# A nanobody against a TfoX/Sxy family protein

The target, a bacterial TfoX/Sxy family protein or one domain of it: MSNKSEKAQFLQYVLSEVLADIDGISSRAMFGGYGIYKEGIIFAIIADEQLYFKVDQSNRSDYEQYGSHPFVYSQGKTKSTTMSYWELPADIQEDRHEIAKWVEKAYEVSKNRKKNK

The starting binder, a 118-residue nanobody: EVQLVESGGGLVQPGGSLRLSCTASGMSSSDYFMGWYRQAPGNQRELAATISSSGTTDYADSVKGRFTISRDKNTVYLQMNSLKPEDTAVYYCHLLEFLGDGGLYEYWGQGTQVTVSS

Computed backbone of the complex, before any changes:
Amino acid sequence: MSNKSEKAQFLQYVLSEVLADIDGISSRAMFGGYGIYKEGIIFAIIADEQLYFKVDQSNRSDYEQYGSHPFVYSQGKTKSTTMSYWELPADIQEDRHEIAKWVEKAYEVSKNRKKNK
Amino acid sequence: EVQLVESGGGLVQPGGSLRLSCTASGMSSSDYFMGWYRQAPGNQRELAATISSSGTTDYADSVKGRFTISRDKNTVYLQMNSLKPEDTAVYYCHLLEFLGDGGLYEYWGQGTQVTVSS
């Protein structure tokens, strides 16, 4: 299990390295991790020192091509929920041009869902 | 739709106590987190305490040992003891709901002011 210093270090890495060139990024601690927001819309989460982006049918194949997996949330019982947030591939995390495209897509997926609610 | 109704804020002297409550309605599932975030002027909204439907709690380090979150069905309470001036903030009830579509949904109360001052 990560200690508090390791969780804070990973969040700082995400904000200052992975998402450094993206405008409008903010974060908020949540139970079990962090929510990552663009212009007030949550588009990513951090859990267990992994970064996950919002996925729907329109961008799922991008993640599958890299062998990514959705985040599975457990409430400490036998029940779990497969979330529509998938691990951002390491190659994408390290590519400033690609990360901007993947962030924008996850943001649009998230923004459109909020409108439909 | 989810609605959150908060109460219990106010003015208190340093060392005093307050108890906040928040009642939730309109949830689509029985599995959700409730909690309290707080925002002082000029700061970002920050986590104070959360509790899951199974009773698992989490606290910010700044409130551990002084604040206690508890839950009775769809009502969550925050007992705030040994209050300090730095606890002065608007406290927001928060609900985080996970639905079968894989989505994560957040809901916020209107906020209640807590002021700790002599």
């Amino acid at each position: 299990m990560s200690n508090k210093s390791e969780k804070a270090q990973f969040l700082q890495y995400v904000l200052s390295e992975v998402l450094a060139d993206i405008d409008g990024i903010s974060s908020r601690a949540m139970f079990g991790g962090y929510g990552i927001y663009k212009e007030g819309i949550i588009f990513a989460i951090i859990a267990d020192e992994q970064l996950y982006f919002k996925v729907d049918q329109s961008n799922r194949s991008d993640y599958e091509q890299y062998g990514s997996h959705p985040f599975v949330y457990s409430q400490g019982k036998t029940k779990s929920t497969t979330m529509s947030y998938w691990e951002l591939p390491a190659d994408i995390q390290e590519d400033r041009h690609e990360i901007a495209k993947w962030v924008e897509k996850a943001y649009e997926v998230s923004k459109n869902r909020k409108k439909n609610k | 739709e989810v609605q959150l109704v908060e109460s219990g804020g106010g003015l208190v002297q340093p060392g005093g106590s307050l108890r906040l409550s928040c009642t939730a309605s309109g949830m689509s599932s029985s599995d959700y987190f409730m909690g309290w975030y707080r925002q002082a002027p000029g700061n970002q909204r920050e986590l104070a305490a959360t509790i899951s439907s199974s009773g698992t709690t989490d606290y910010a380090d700044s409130v551990k040992g002084r604040f206690t979150i508890s839950r009775d069905k769809n009502t969550v309470y925050l007992q705030m003891n040994s209050l300090k001036p730095e606890d002065t903030a608007v406290y927001y009830c928060h609900l985080l709901e996970f639905l079968g579509d894989g989505g994560l949904y957040e809901y916020w109360g209107q906020g209640t002011q807590v002021t700790v001052s002599s």

The site centres on target loop residues F31, Y73 and M83, flanked by basic side chains such as R28 and R113. The binder covers it with all three CDRs and part of its framework. Numbering runs sequentially along each chain, with no antibody scheme.

None of these binders was made or assayed; all structures and binding effects are predictions. Each step mutates the best design so far, called the reference.

## CDR2 and the target's F31 and Q75

Step 1 is D58E, at a binder aspartate that rests against target F31. When it is modelled, the complex is stabilized. The glutamate keeps that packing and adds a hydrogen bond to the backbone of target G32, probably thanks to the reach of its extra methylene. D58E enters the reference.

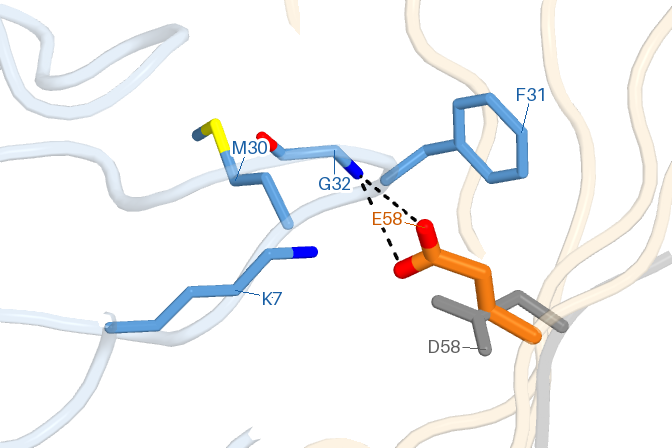
D58E near target F31 and G32, with the old side chain gray, the new one orange and target residues blue. Dashes in these pictures mark polar contacts in a single prediction; the text follows the consensus of the predictions, so the two can differ.

Step 2 is S53Q+E58L. Binder S53 only grazes target Q75, while E58 holds the contacts just described. Predicted binding is weaker than the reference's. Q53 engages no further, and L58 still packs on target F31 but cannot hydrogen-bond to G32. That loss is the likely cost, though neither mutation is isolated.

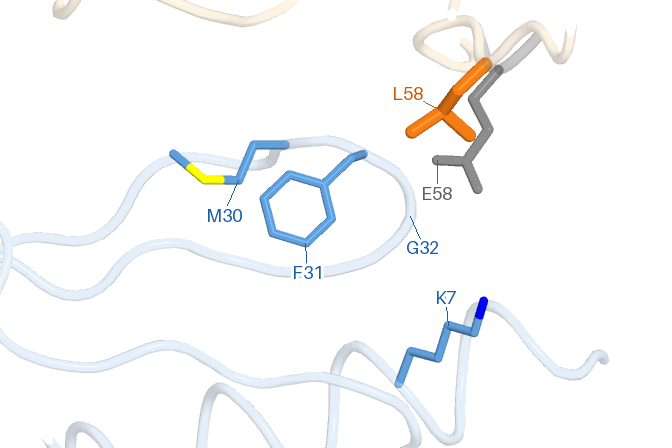
E58L beside target M30, F31 and G32.

Step 3 tries S53T at the same lightly engaged serine. In its presence, modelled binding appears unaffected. The threonine hydrogen-bonds to target Q75, and binder Y105 and Y107 pick up target K115. These exposed contacts may be worth little more than the water they displace, and the reference stays.

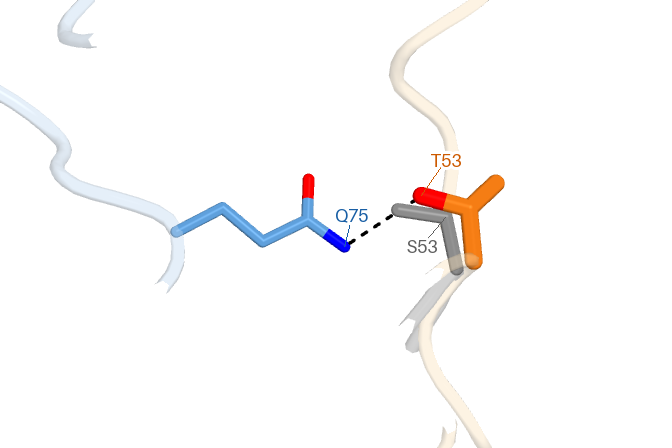
S53T next to target Q75.

Step 4, S54R, replaces another binder serine that brushes target Q75. It may make the binder less potent, by prediction. The arginine packs on target Q75 and K79 and hydrogen-bonds to T81 and the K79 backbone, but it also puts a positive charge beside that lysine. Repulsion, with binder L47 losing its packing on target A29, plausibly outweighs the gains.

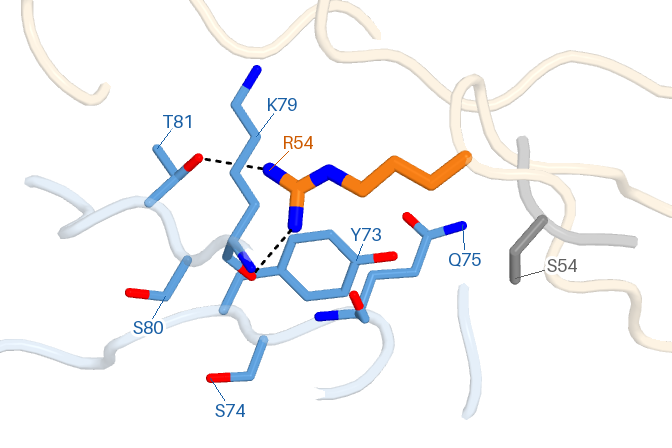
S54R among target Q75, K79 and T81.

Step 5 is S52D, again at a binder serine in marginal contact with target Q75. The modelled complex is destabilized. The aspartate just skims target Y73, so the contacts explain little; partly shielding a charge without a partner may be the cost.

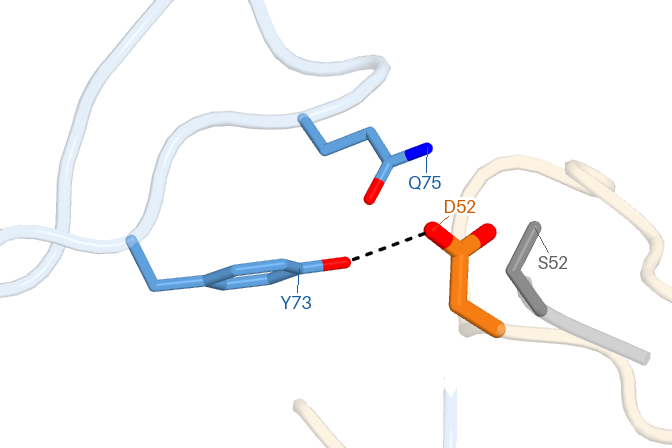
S52D near target Y73 and Q75.

## CDR1 position 33 and its surroundings

Step 6 is F33W, where the binder's phenylalanine packs on target F31 and Y73. Predicted binding is far stronger than the reference's. The tryptophan packs on target F31 and Q75 and hydrogen-bonds to Y73. Elsewhere, binder L96 gains packing on target M30, and binder E58 and E97 form salt bridges with target K7 and K115. The indole probably suits this spot by offering both a broader aromatic face and an NH donor. The reference now carries D58E+F33W.

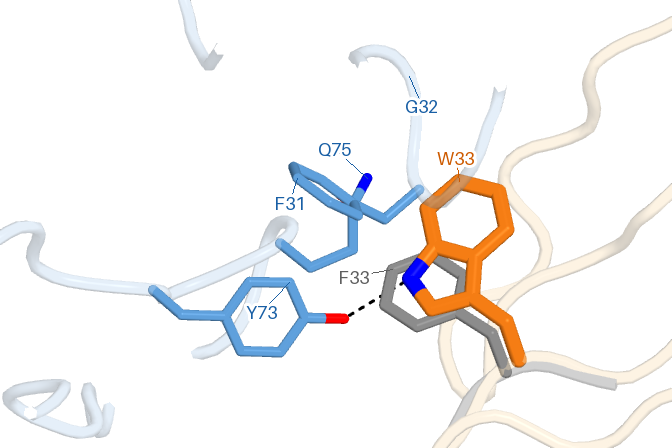
F33W with target F31, Y73 and Q75.

Step 7 revisits S53T, with the binder's serine now grazing target K77. This time, computed binding appears diminished. The threonine only skims target Q75, binder F98 loses its packing on target F31, and binder E58 loses its bridge to target K7. Since the same mutation was neutral earlier, the added methyl may be harder to accommodate with W33 present.

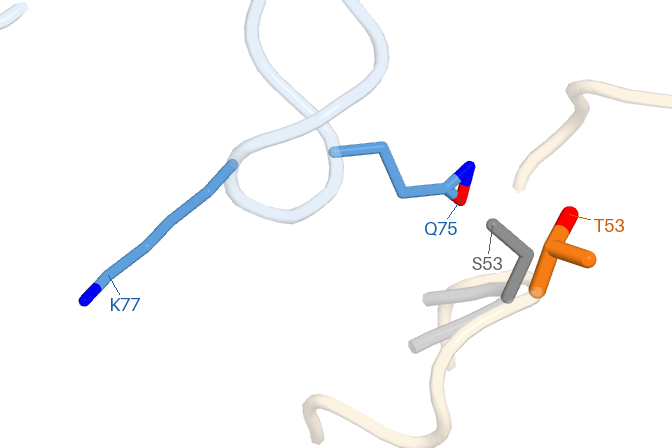
S53T near target Q75 and K77.

Step 8, W33F+L96V, changes the binder's tryptophan along with a CDR3 leucine that packs on target M30 and F31. The pair is predicted to make the binder far less potent. F33 packs on target F31 and Y73 without the hydrogen bond, the shorter V96 hardly reaches its partners, and several CDR3 contacts with target K115 disappear. Undoing step 6 probably explains much of this, leaving the valine's share unknown.

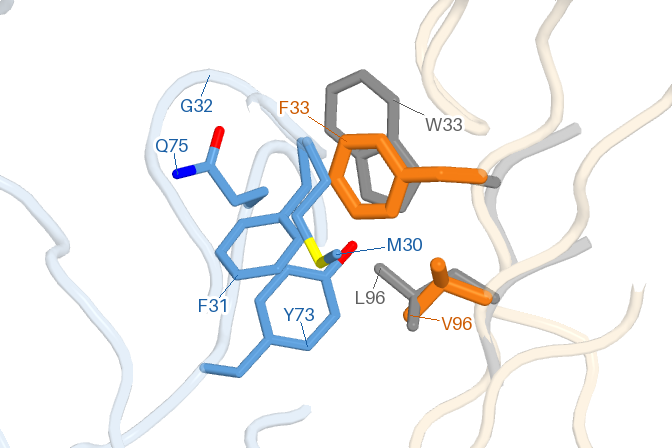
W33F+L96V facing target M30, F31 and Y73.

Step 9 is W33Y+E106A. Besides W33, this replaces a binder glutamate that forms a salt bridge with target R28 and hydrogen-bonds to target Y37. The modelled complex is greatly destabilized, and the binder cannot be placed with confidence, so there are no new contacts to interpret. Alanine can make neither of the glutamate's polar interactions, but the two mutations cannot be separated.

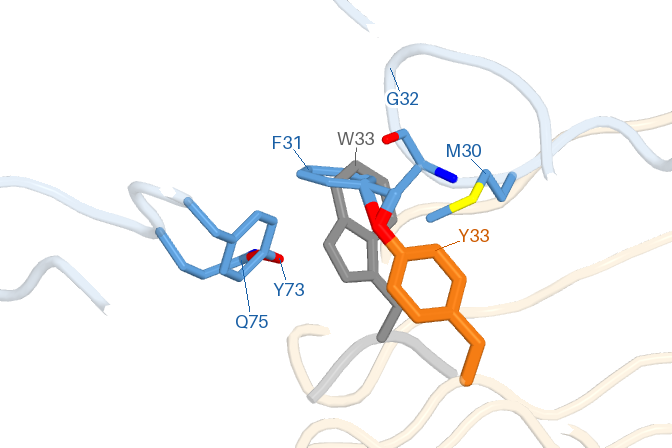
W33Y with target F31, Y73 and Q75.

## CDR3 and the loops beside it

Step 10 is G103S, at a binder glycine lying loosely against target K54, M83 and S84. Predicted binding is on par with the reference's. The serine stays just as loose, also brushing target R113. Binder L104 gains packing on target M83, while the bridge from binder E58 to target K7 goes. There seems to be room for a small side chain but little for it to do, and the reference is unchanged.

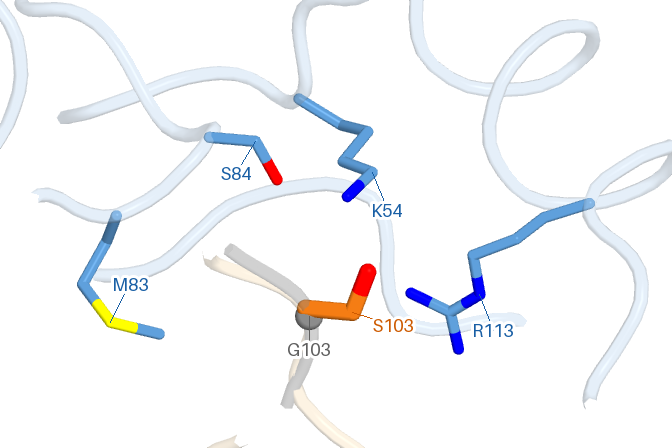
G103S near target K54, M83, S84 and R113.

Step 11 combines W33Y+S54R, replacing the binder tryptophan bonded to target Y73 and a serine that skims target Q75 and K77. With both present, modelled binding appears diminished. Y33 packs on target F31 and Y73 but loses the hydrogen bond. R54 packs on target Q75 and bonds to it through backbone, yet again sits near K79. Arginine was already unfavourable alone, so the tyrosine's contribution is uncertain.

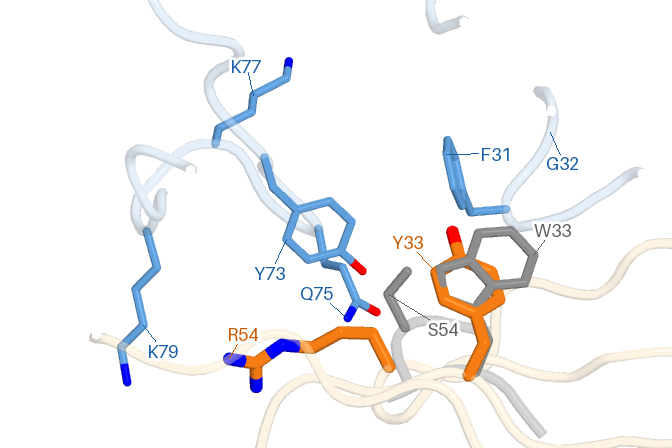
W33Y+S54R with target F31, Y73, Q75 and K79.

Step 12 is W33Y+Y105F, where the binder's Y105 packs on target R113 and K115. These mutations are predicted to leave the binder much less potent. Y33 packs well but hydrogen-bonds to target Q75 instead of Y73. F105 retains only target R113, and binder E97, L99 and Y107 also lose target K115. Either mutation could be responsible, although every variant lacking W33 has fared worse since it entered the reference.

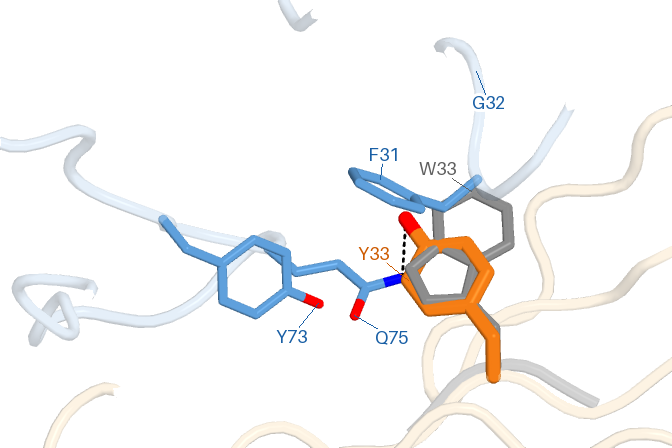
W33Y beside target F31, Y73 and Q75.

Step 13 is D31S+F98L. Binder D31 lightly contacts target Y73 and K77, while F98 packs across target F31, Y73 and M83. The modelled complex is strongly destabilized, and the pose shifts. S31 hydrogen-bonds to target Q75, but L98 loses target F31. Binder W33 loses its bond to target Y73, and the framework's Y37 and L47 leave target A29. The phenyl ring may be needed to hold the binder in register, though it was not changed alone.

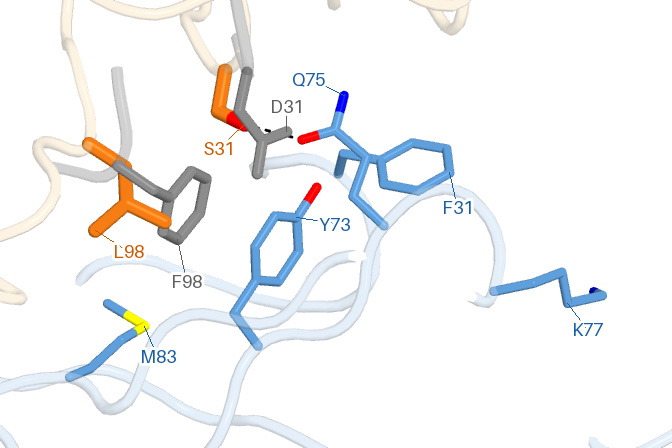
D31S+F98L among target F31, Y73, Q75 and M83.

## The rim, from target Q75 to the C-terminal tail

Step 14 is S54Y, at the binder serine near target Q75 and K77. Its predicted binding matches the reference's. The tyrosine packs on target Q75, and binder E58 loses its bridge to target K7. Tolerance of this neutral ring suggests that arginine's problem here was charge more than size. The mutation is not kept.

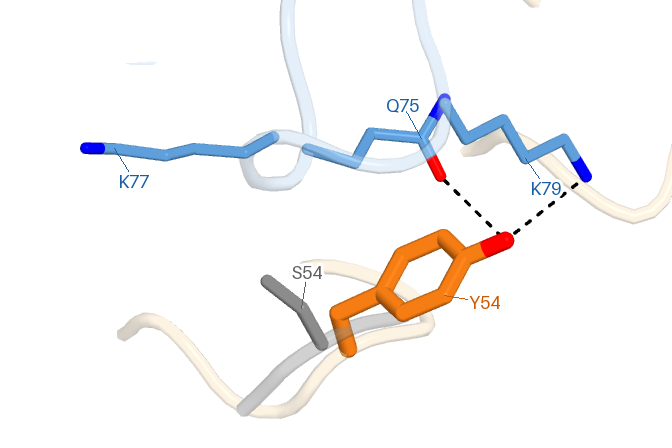
S54Y near target Q75, K77 and K79.

Step 15 is S53Y+L99G. Binder S53 grazes target K77, and L99 packs on target K115. Computed binding appears unaffected. Y53 finds no lasting partner and G99 only brushes target T81. Binder D31 gains contacts with target Y73 and T81, while binder L104 loses a backbone hydrogen bond to target R113. Neither original side chain looks essential, unless the effects cancel, and the reference stands.

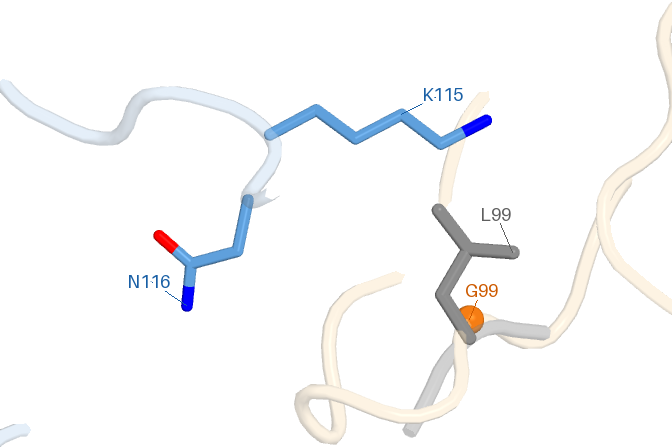
L99G near target K115 and N116.

Step 16 is G102Y. This binder glycine uses its backbone to hydrogen-bond with target S84, including a main-chain pairing. The mutation is predicted to make the binder far less potent. Those bonds vanish, the tyrosine only skims target K54, S84 and R113, and binder L47 loses target A29. Glycine probably permits a close approach or backbone conformation that a bulky residue cannot.

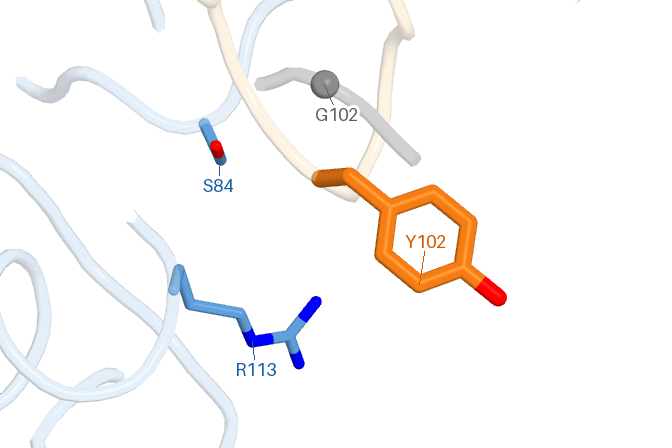
G102Y near target S84 and R113, with the old binder laid onto the new pose.

Step 17 is L99R+Y105D. Both binder residues pack on target K115, and Y105 also rests on target R113. When the pair is modelled, the complex is stabilized. D105 forms salt bridges with target R113 and K117, and binder D101 also bridges to R113. Binder D31 and S53 gain hydrogen bonds to target T81 and Q75, while the K115 contacts and the K7 bridge are lost. R99 shows only a like-charge approach to target R113, so an acid meeting this basic patch is the likelier benefit, though neither mutation is isolated. Both enter the reference.

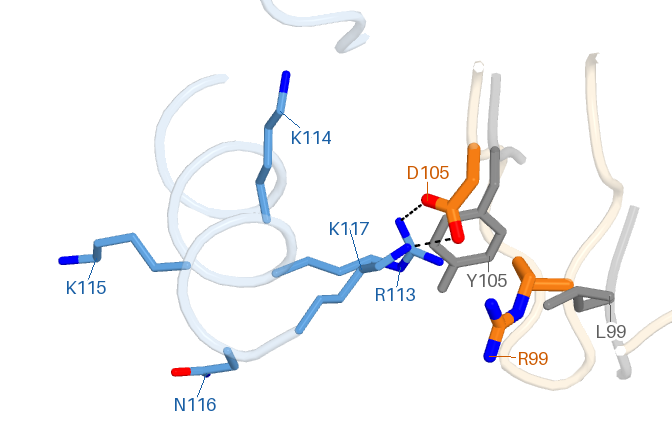
L99R+Y105D beside target R113, K115 and K117.

## The resulting complex

The best design carries F33W+D58E+L99R+Y105D. It is predicted to bind far better than the starting nanobody, with a confidently modelled interface.

Its sequence: EVQLVESGGGLVQPGGSLRLSCTASGMSSSDYWMGWYRQAPGNQRELAATISSSGTTEYADSVKGRFTISRDKNTVYLQMNSLKPEDTAVYYCHLLEFRGDGGLDEYWGQGTQVTVSS

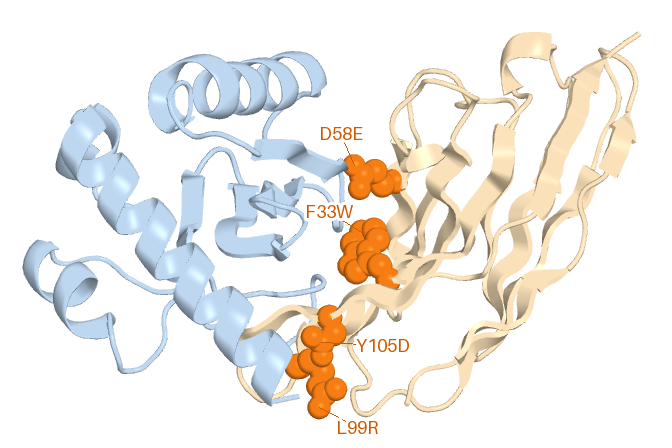
The whole final complex, with the target pale blue, the binder pale orange and side chains that differ from the start as orange spheres.

## What this target wants

The predictions favor an aromatic and hydrophobic centre over target M30, F31, Y73 and M83. Tryptophan at binder position 33 has the clearest support, apparently because it packs and hydrogen-bonds at once. Binder L96, F98 and L104 complete that centre, and the variants that shrank 96 or 98 fared badly, albeit alongside other mutations.

Around it, they favor glutamate at binder 58, long enough to reach the target G32 backbone, and glycine at 102 for pairing with target S84. Acids suit the basic flanks: binder E106 faces target R28, D101 and D105 face target R113 and K117, and D61 faces target K4. Framework residues Y37, L47 and W108 pack on target R28 and A29. The contacts with target K7 and K115 appear dispensable.

The predictions argue against a bulky residue at binder 102, arginine at 54 beside target K79, aspartate at 52, and threonine at 53 once W33 is present. Tyrosine at 54 and serine at 103 are tolerated without benefit. Adding contacts along the target Q75 rim does not by itself improve predicted binding.